Side-chain requirements of a nanobody against methylmalonyl-CoA mutase

The surface of methylmalonyl-CoA mutase considered here mixes acidic and nonpolar side chains across helices and loops. Covering nonpolar groups is favorable, but stripping water from the neighboring carboxylates is costly, and a binder must reconcile the two.

Target sequence: MGGSSAVRVVVAKPGLDGHDRGVKVVVRALRDAGVEVVYTGLRQTPEMVVSAALEEDADAIGLSVLSGAHMTIFSRVMELLAENDARDITVFGGGIIPEADVPELTDMGVAKVFTPGTPTTEISDWVRENVHSLHAGTGSG

Starting nanobody sequence: QLQLVESGGGLVQAGGSMRLSCAASRNVELVTMGWHRQAPGKQRELVAKIVYLKADYADSVKGRFTISRDNTKNTVYLQMNSLKVEDTAVYYCAAKERSSGEDYWGQGTQVTVSS

Here is the predicted structure of the unmutated complex.
Amino acid sequence: MGGSSAVRVVVAKPGLDGHDRGVKVVVRALRDAGVEVVYTGLRQTPEMVVSAALEEDADAIGLSVLSGAHMTIFSRVMELLAENDARDITVFGGGIIPEADVPELTDMGVAKVFTPGTPTTEISDWVRENVHSLHAGTGSG
Amino acid sequence: QLQLVESGGGLVQAGGSMRLSCAASRNVELVTMGWHRQAPGKQRELVAKIVYLKADYADSVKGRFTISRDNTKNTVYLQMNSLKVEDTAVYYCAAKERSSGEDYWGQGTQVTVSS
């Protein structure tokens, strides 16, 4: 009944950033809101993140990134999704991302970038409202 | 979409070795790639699969078969050693971009192991 309709999100903190306290708070908030979350951990490459999303049938990828690496990381994730015919997976981001870069990220296809001060309820509400299950055609059997 | 072409099958004596190739029409580094086989009168069975850095094998081929991928050639290989007559089958390359998605299949290549 409930499990087949749950939205599944892969959450990752790619790059060399070793700080994951904030992302764990977001993971907890998503899970409390009924989102199925696969948290890959720290220092994941874009390839690891996209591979996990494909293997887990994720509906979305959430990336917590530090400025400086963010454009490269998001660009590579979007490229990998395109190469794998998986543009239907929603990508959203957070962490330390300069506001000036958000338009370019949006042009790449990143659906939302959250600021560090965003309440976790706003993030979980956004996910529930904007991320749709991609499993409907295969999980109904 | 994704096209797969197998090659490398043929006749081989028991105890011998053979390598199958599966050429993909694009990069398959993150695609679940697999080899399946179907012996006469039997159901198609998974032999080996590779997902990014992980490979898994059917018990019947563990230690004898190795799946690998060359991303520069968009090609997946099945190295088959210590072949047995029971390995005789049509071998199919398969791809699945995600677990809920469509499977893509090659046309198959015959492997015949003679005693």
């Amino acid at each position: 009944m409930g499990g087949s309709s749950a939205v599944r999100v892969v959450v990752a903190k790619p790059g060399l950033d070793g700080h994951d306290r904030g992302v764990k708070v977001v993971v907890r908030a998503l899970r409390d809101a009924g989102v199925e979350v696969v948290y890959t951990g720290l220092r994941q490459t874009p390839e690891m993140v996209v591979s996990a999303a494909l293997e887990e049938d994720a509906d979305a990828i959430g990336l917590s990134v530090l400025s400086g690496a963010h454009m490269t990381i998001f660009s590579r994730v979007m490229e990998l999704l395109a190469e794998n015919d998986a543009r239907d997976i929603t990508v959203f981001g957070g962490g330390i991302i300069p506001e000036a870069d958000v338009p370019e990220l949006t042009d790449m296809g990143v659906a939302k970038v959250f600021t560090p001060g965003t309440p976790t309820t706003e993030i979980s509400d956004w996910v529930r409202e904007n991320v749709h299950s991609l499993h409907a055609g295969t999980g109904s059997g | 979409q994704l096209q797969l072409v197998e090659s490398g099958g043929g006749l081989v004596q028991a105890g011998g070795s053979m390598r199958l190739s599966c050429a993909a029409s694009r990069n398959v580094e993150l695609v679940t790639m697999g080899w399946h086989r179907q012996a006469p009168g039997k159901q198609r069975e998974l032999v080996a699969k590779i997902v990014y850095l992980k490979a898994d094998y059917a018990d019947s081929v563990k230690g004898r078969f190795t799946i690998s991928r060359d991303n520069t050639k968009n090609t997946v290989y099945l190295q088959m050693n210590s072949l047995k007559v029971e390995d005789t089958a049509v071998y199919y390359c398969a791809a699945k971009e995600r677990s809920s998605g469509e499977d893509y299949w090659g046309q198959g290549t015959q492997v015949t192991v003679s005693s």

All structures and binding outcomes described here are predictions, with no experimental measurements behind them. Residues are numbered sequentially along each chain, not by an antibody convention. Each trial mutates the working design, meaning the best nanobody so far, and is compared with it.

Trial 1. R26K in CDR1 and R98G in CDR3 replace two arginines whose partners are unknown, since the starting design cannot be placed reliably on the target. Once both are in the sequence, predicted affinity is lower. The variant's placement is also uncertain, so contacts offer no explanation.

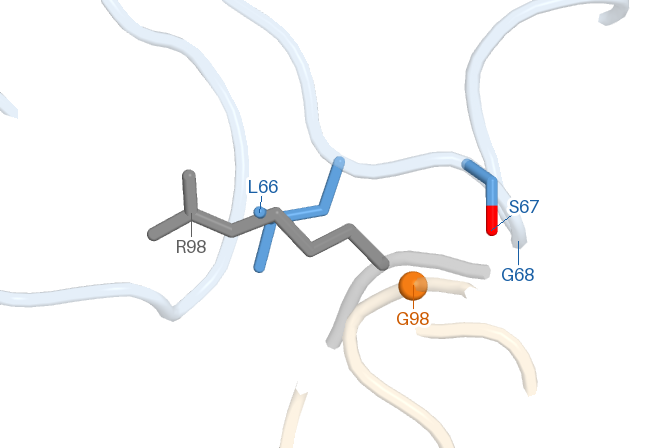
R98G near target Leu66, Ser67 and Gly68, with the old binder overlaid on the new pose, the old side chain gray, the new one orange and target residues blue. The close-ups each come from a single predicted structure, whose polar contacts are dashed; the text goes by what most predictions agree on, which may be fewer bonds.

Trial 2. L30V shortens a CDR1 leucine that has no assignable contacts. It seems from the prediction that this variant binds less strongly than the working design. No dependable binding geometry emerges to show why.

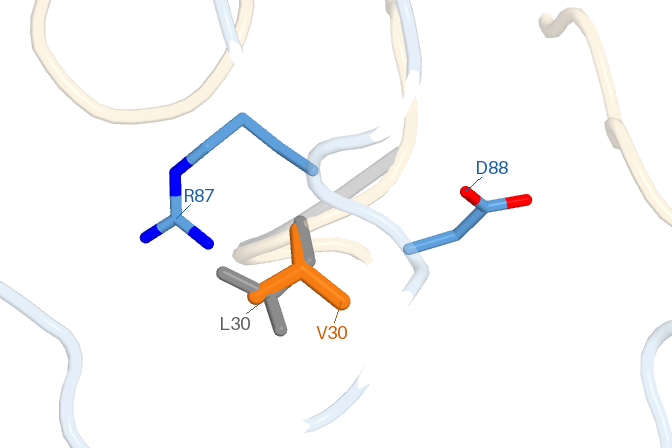
L30V near target Arg87 and Asp88, with the old binder overlaid on the new pose.

Trial 3. L30F makes the same leucine aromatic, while E97D shortens a CDR3 glutamate whose partners are equally unknown. Predicted binding under this pair is impaired. The complex remains ill defined, and the two effects cannot be separated.

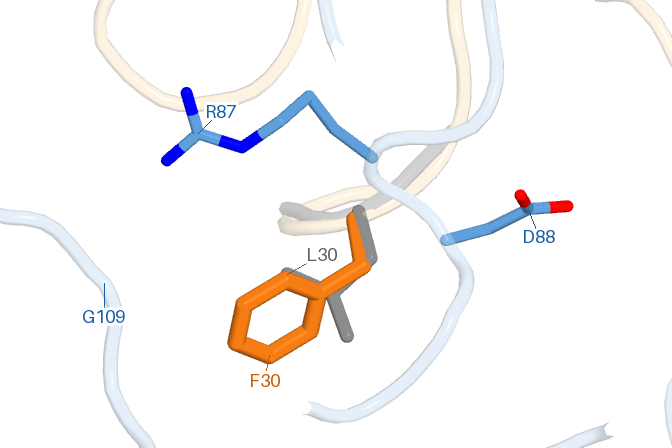
L30F near target Arg87, Asp88 and Gly109, with the old binder overlaid on the new pose.

Trial 4. E29K reverses the charge of a CDR1 glutamate with no established partner. The variant's modelled grip is looser than before. Its placement is unresolved, but added positive charge is evidently not sufficient in itself.

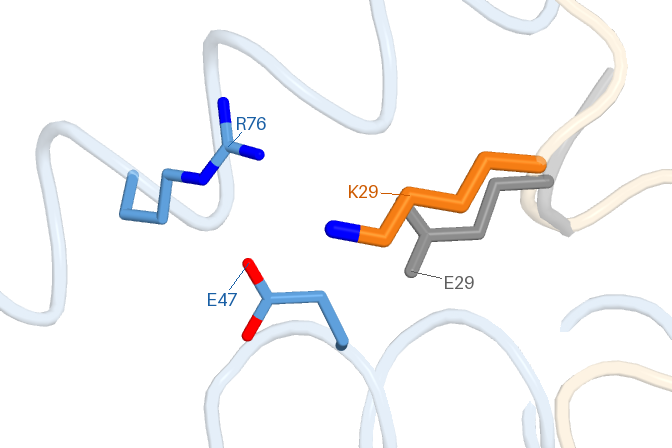
E29K near target Glu47 and Arg76.

Trial 5. L30G removes a CDR1 side chain and R98Y exchanges a CDR3 charge for an aromatic ring; neither original residue has defined contacts. Given these mutations, computed binding drops. No trustworthy interface is available to interpret.

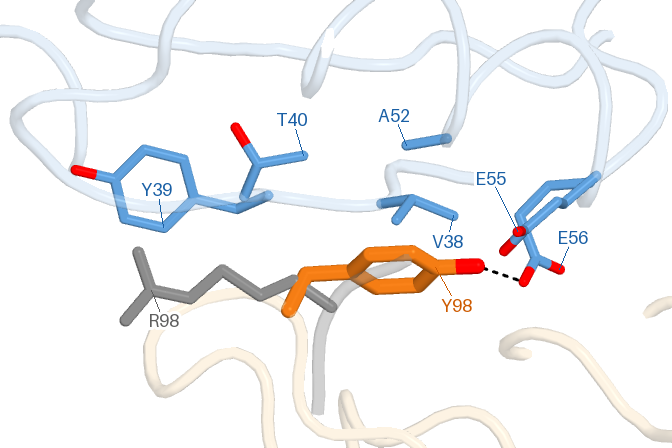
R98Y near target Tyr39, Glu55 and Glu56, with the old binder overlaid on the new pose.

Trial 6. Y52R adds an arginine to CDR2 as R98S removes one from CDR3, both at positions without assigned partners. With both in the sequence, affinity is expected to be lower. The geometry again leaves the cause open, and the starting sequence remains the working design.

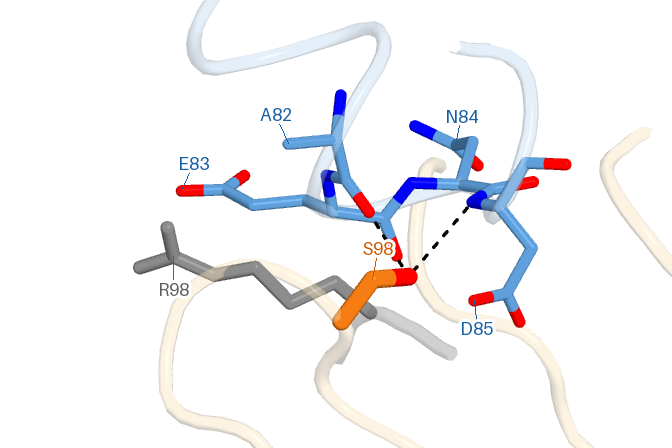
R98S near target Glu83, Asn84 and Asp85, with the old binder overlaid on the new pose.

Trial 7. T32P in CDR1 and S100K in CDR3 replace two small hydroxyl-bearing residues whose contacts are undetermined. This variant is predicted to bind more strongly, and it becomes the working design. The nanobody now adopts a credible orientation, with its Pro32 against target Glu55 and its Lys100 lacking a persistent partner. Proline may stiffen CDR1 in a suitable shape, although neither mutation is tested alone.

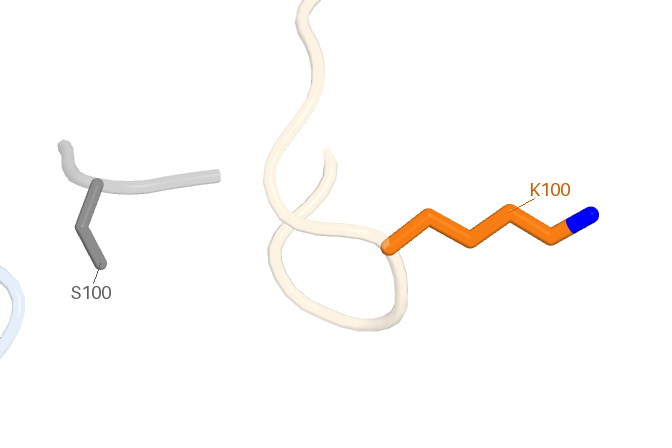
S100K, with the old binder overlaid on the new pose and no target residue close enough to draw.

Trial 8. V51R replaces a CDR2 valine that rests against target Glu55. Modelled binding is preserved at about the same level, and the working design is unchanged. The arginine keeps that contact and adds a salt bridge to Glu55, but binder Lys49 loses its own bridge to that glutamate, and binder Leu30 leaves target Ser51. The gain and losses plausibly cancel.

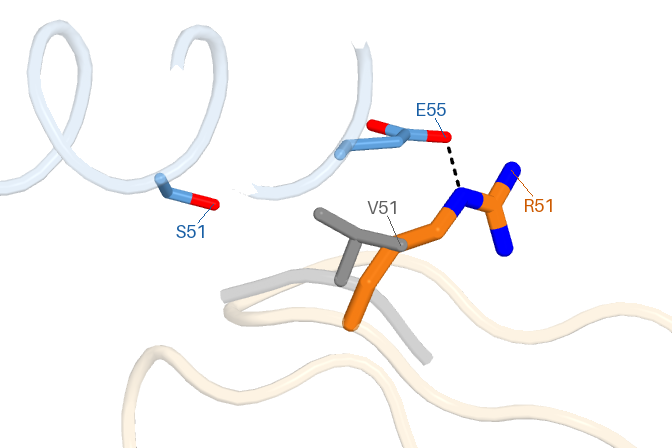
V51R near target Ser51 and Glu55.

Trial 9. K49F and Y52R alter CDR2, where the lysine forms a salt bridge with target Glu55 and the tyrosine lies against target Glu47, Met48 and Ser51. The variant's predicted grip is far looser than before. It can no longer be positioned reliably, perhaps because an ion pair and a broad aromatic contact disappear together.

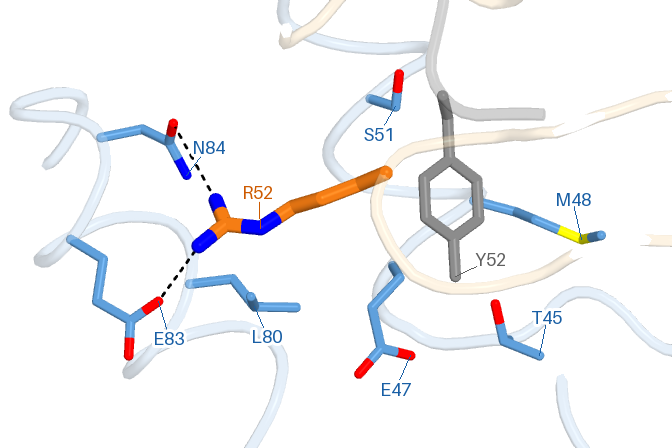
Y52R near target Glu47, Met48 and Ser51.

Trial 10. Y52T removes the same ring from target Glu47, Met48 and Ser51, while S99R replaces a CDR3 serine with no stable contact. Given this pair, computed binding drops sharply. The orientation again becomes uncertain. Loss of the tyrosine, shared with trial 9, is a likely cause, though neither trial isolates it.

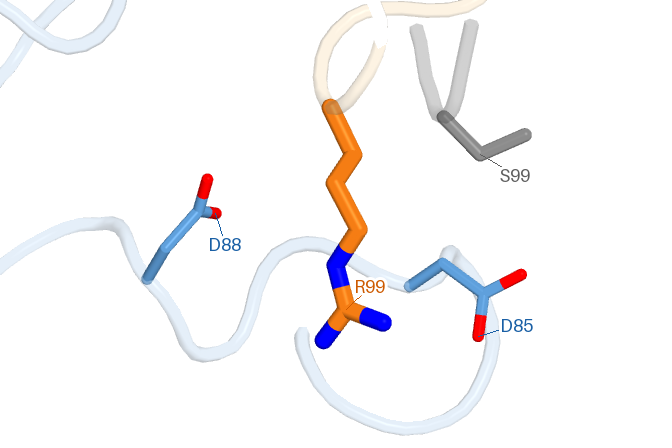
S99R near target Asp85 and Asp88.

Trial 11. L53N puts a polar amide in place of a CDR2 leucine that makes no lasting contact with the target. Once it is in the sequence, predicted affinity is lower. The asparagine also lacks a partner, so contacts do not explain the loss.

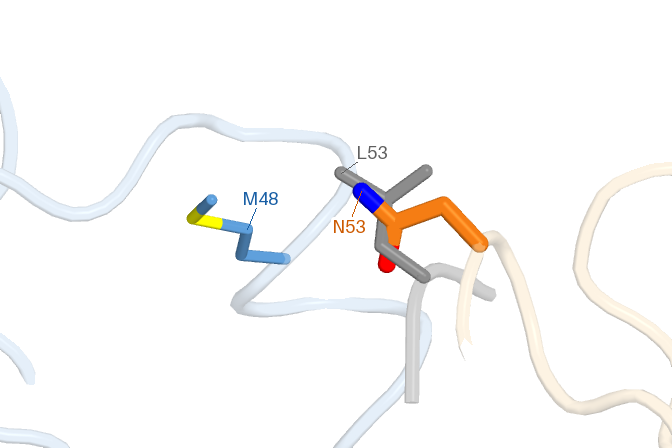
L53N near target Met48.

Trial 12. S99N gives an amide to the CDR3 position where serine has no consistent partner. In the prediction, this variant seems to bind more strongly than the working design, which it replaces. Binder Asn99 makes a backbone hydrogen bond to target Asp57 and settles against target Leu134 and His135. This hold on the target's loops apparently outweighs the accompanying loss of the salt bridge between binder Lys49 and target Glu55.

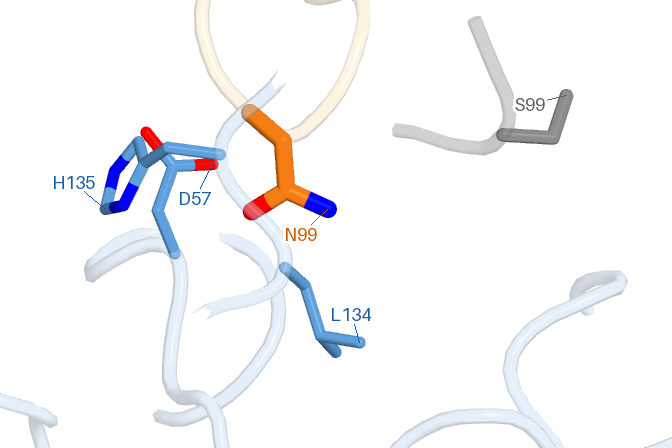
S99N near target Asp57, Leu134 and His135, with the old binder overlaid on the new pose.

Trial 13. V31I enlarges a CDR1 valine that grazes target Asn84, and K100S restores serine in place of a lysine now lying against target His135. Predicted binding under these mutations is improved, and both are carried forward. The isoleucine still only brushes Asn84, and the serine just reaches target Thr138. Such marginal contacts reveal neither the reason nor which mutation is responsible.

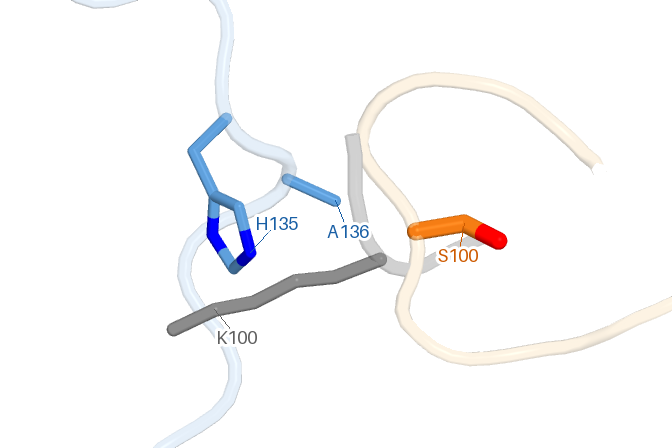
K100S near target His135 and Ala136.

Trial 14. N99L and S100E change adjacent CDR3 residues. The asparagine makes backbone hydrogen bonds with target Asp57 and Ala136 and rests on Leu134 and His135, while the serine skims target Thr138. The variant's modelled grip is much looser than before. No reliable complex remains, possibly because the loop contacts are disturbed or the new carboxylate is repelled by the acidic surface.

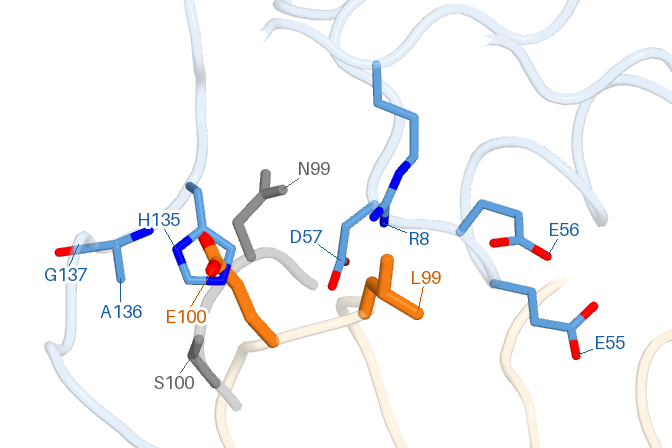
N99L and S100E near target Asp57, His135 and Ala136, with the variant overlaid on the earlier design's pose.

Trial 15. N99Q adds one methylene to the asparagine that engages target Asp57, Leu134, His135 and Ala136. Given this mutation, predicted binding falls steeply. The glutamine gives up those contacts and hydrogen-bonds to target Asp88, while binder Arg98 gains contact with target Ile89. Because the amide is retained, the result suggests that side-chain length is critical to the fit.

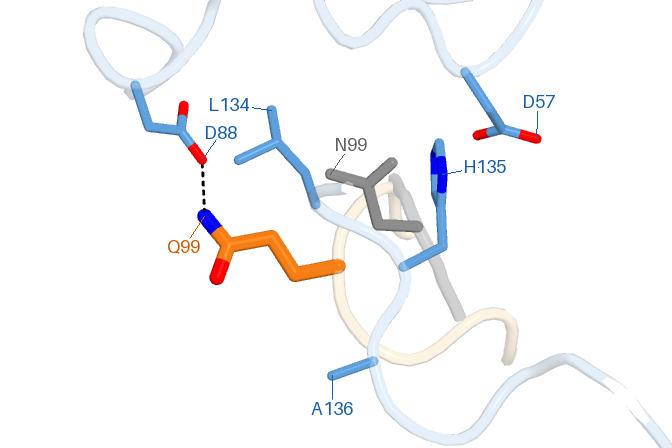
N99Q near target Asp57, Asp88 and His135.

Trial 16. I31R replaces the isoleucine at the fringe of target Asn84, and N99R replaces the asparagine held by target Asp57 and Leu134 through Ala136. With both arginines present, affinity is expected to be lower. Binder Arg31 only grazes target Asn84 and Asp85, binder Arg99 forms a salt bridge with target Asp88, and binder Arg98 meets target Ile89. These additions apparently fail to repay the lost loop contacts.

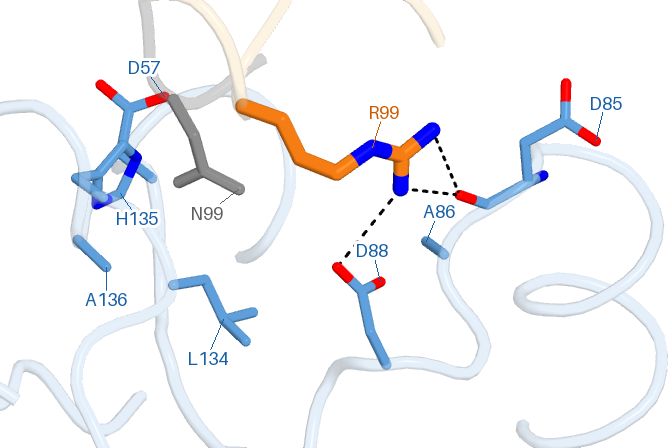
N99R near target Asp57, Asp85, Ala86 and Asp88.

Trial 17. N99R alone replaces the asparagine that links target Asp57 with Leu134 through Ala136. The variant is predicted to bind less strongly than the working design. Arginine again trades those contacts for a salt bridge to target Asp88. Partial compensation by this ion pair may explain why it costs less than glutamine.

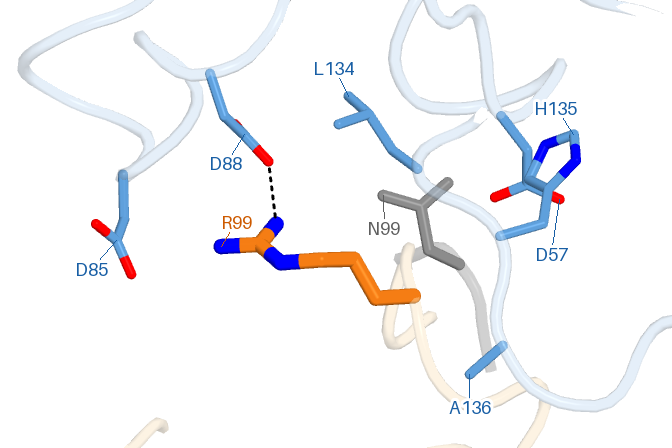
N99R near target Asp57, Asp88 and His135.

Trial 18. L30S replaces a leucine nestled against target Val50, Ser51 and Leu80, while N99F replaces the asparagine engaging target Asp57 and Leu134 through Ala136. Computed binding under this pair is severely impaired. The nanobody has no dependable placement, which could reflect lost hydrophobic burial, a poorly accommodated ring, or both.

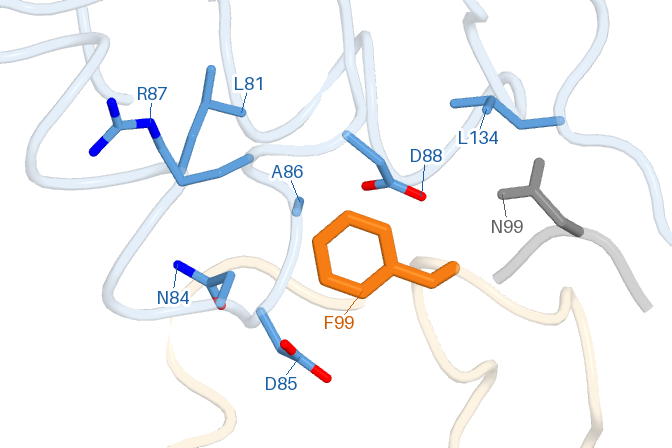
N99F near target Asp85, Asp88 and Leu134, with the variant overlaid on the earlier design's pose.

The best design of the series is that of trial 13, which differs from the start by V31I, T32P and S99N. It is predicted to bind far better than the starting nanobody, through a confidently modelled interface.

Final nanobody sequence: QLQLVESGGGLVQAGGSMRLSCAASRNVELIPMGWHRQAPGKQRELVAKIVYLKADYADSVKGRFTISRDNTKNTVYLQMNSLKVEDTAVYYCAAKERNSGEDYWGQGTQVTVSS

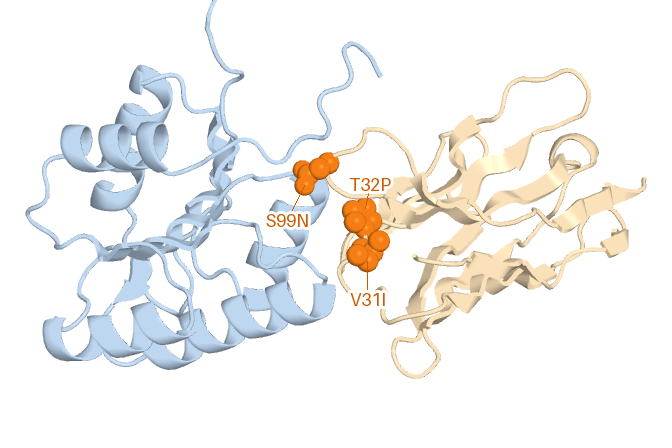
The final complex, with the target pale blue, the binder pale orange and side chains that differ from the start as orange spheres.

The predictions favor a binder that covers the target's helices with nonpolar and aromatic side chains. Binder Leu30 lies on target Val50, Ser51 and Leu80, and binder Tyr52 on target Glu47, Met48 and Ser51. Binder Pro32 and Val51 meet target Glu55, with arginine tolerated at position 51. Against the target's loops, polar CDR3 residues are favored: binder Lys96 and Arg98 form salt bridges with target Asp57 and Asp88, respectively, and a compact asparagine at binder position 99 fits against target Asp57 and Leu134 through Ala136.

The predictions disfavor longer side chains at binder position 99, asparagine at position 53, and combinations that make position 99 hydrophobic or remove binder Leu30 or Tyr52. Although the site is acidic, they give no advantage to the arginine salt bridges gained here at the expense of existing contacts.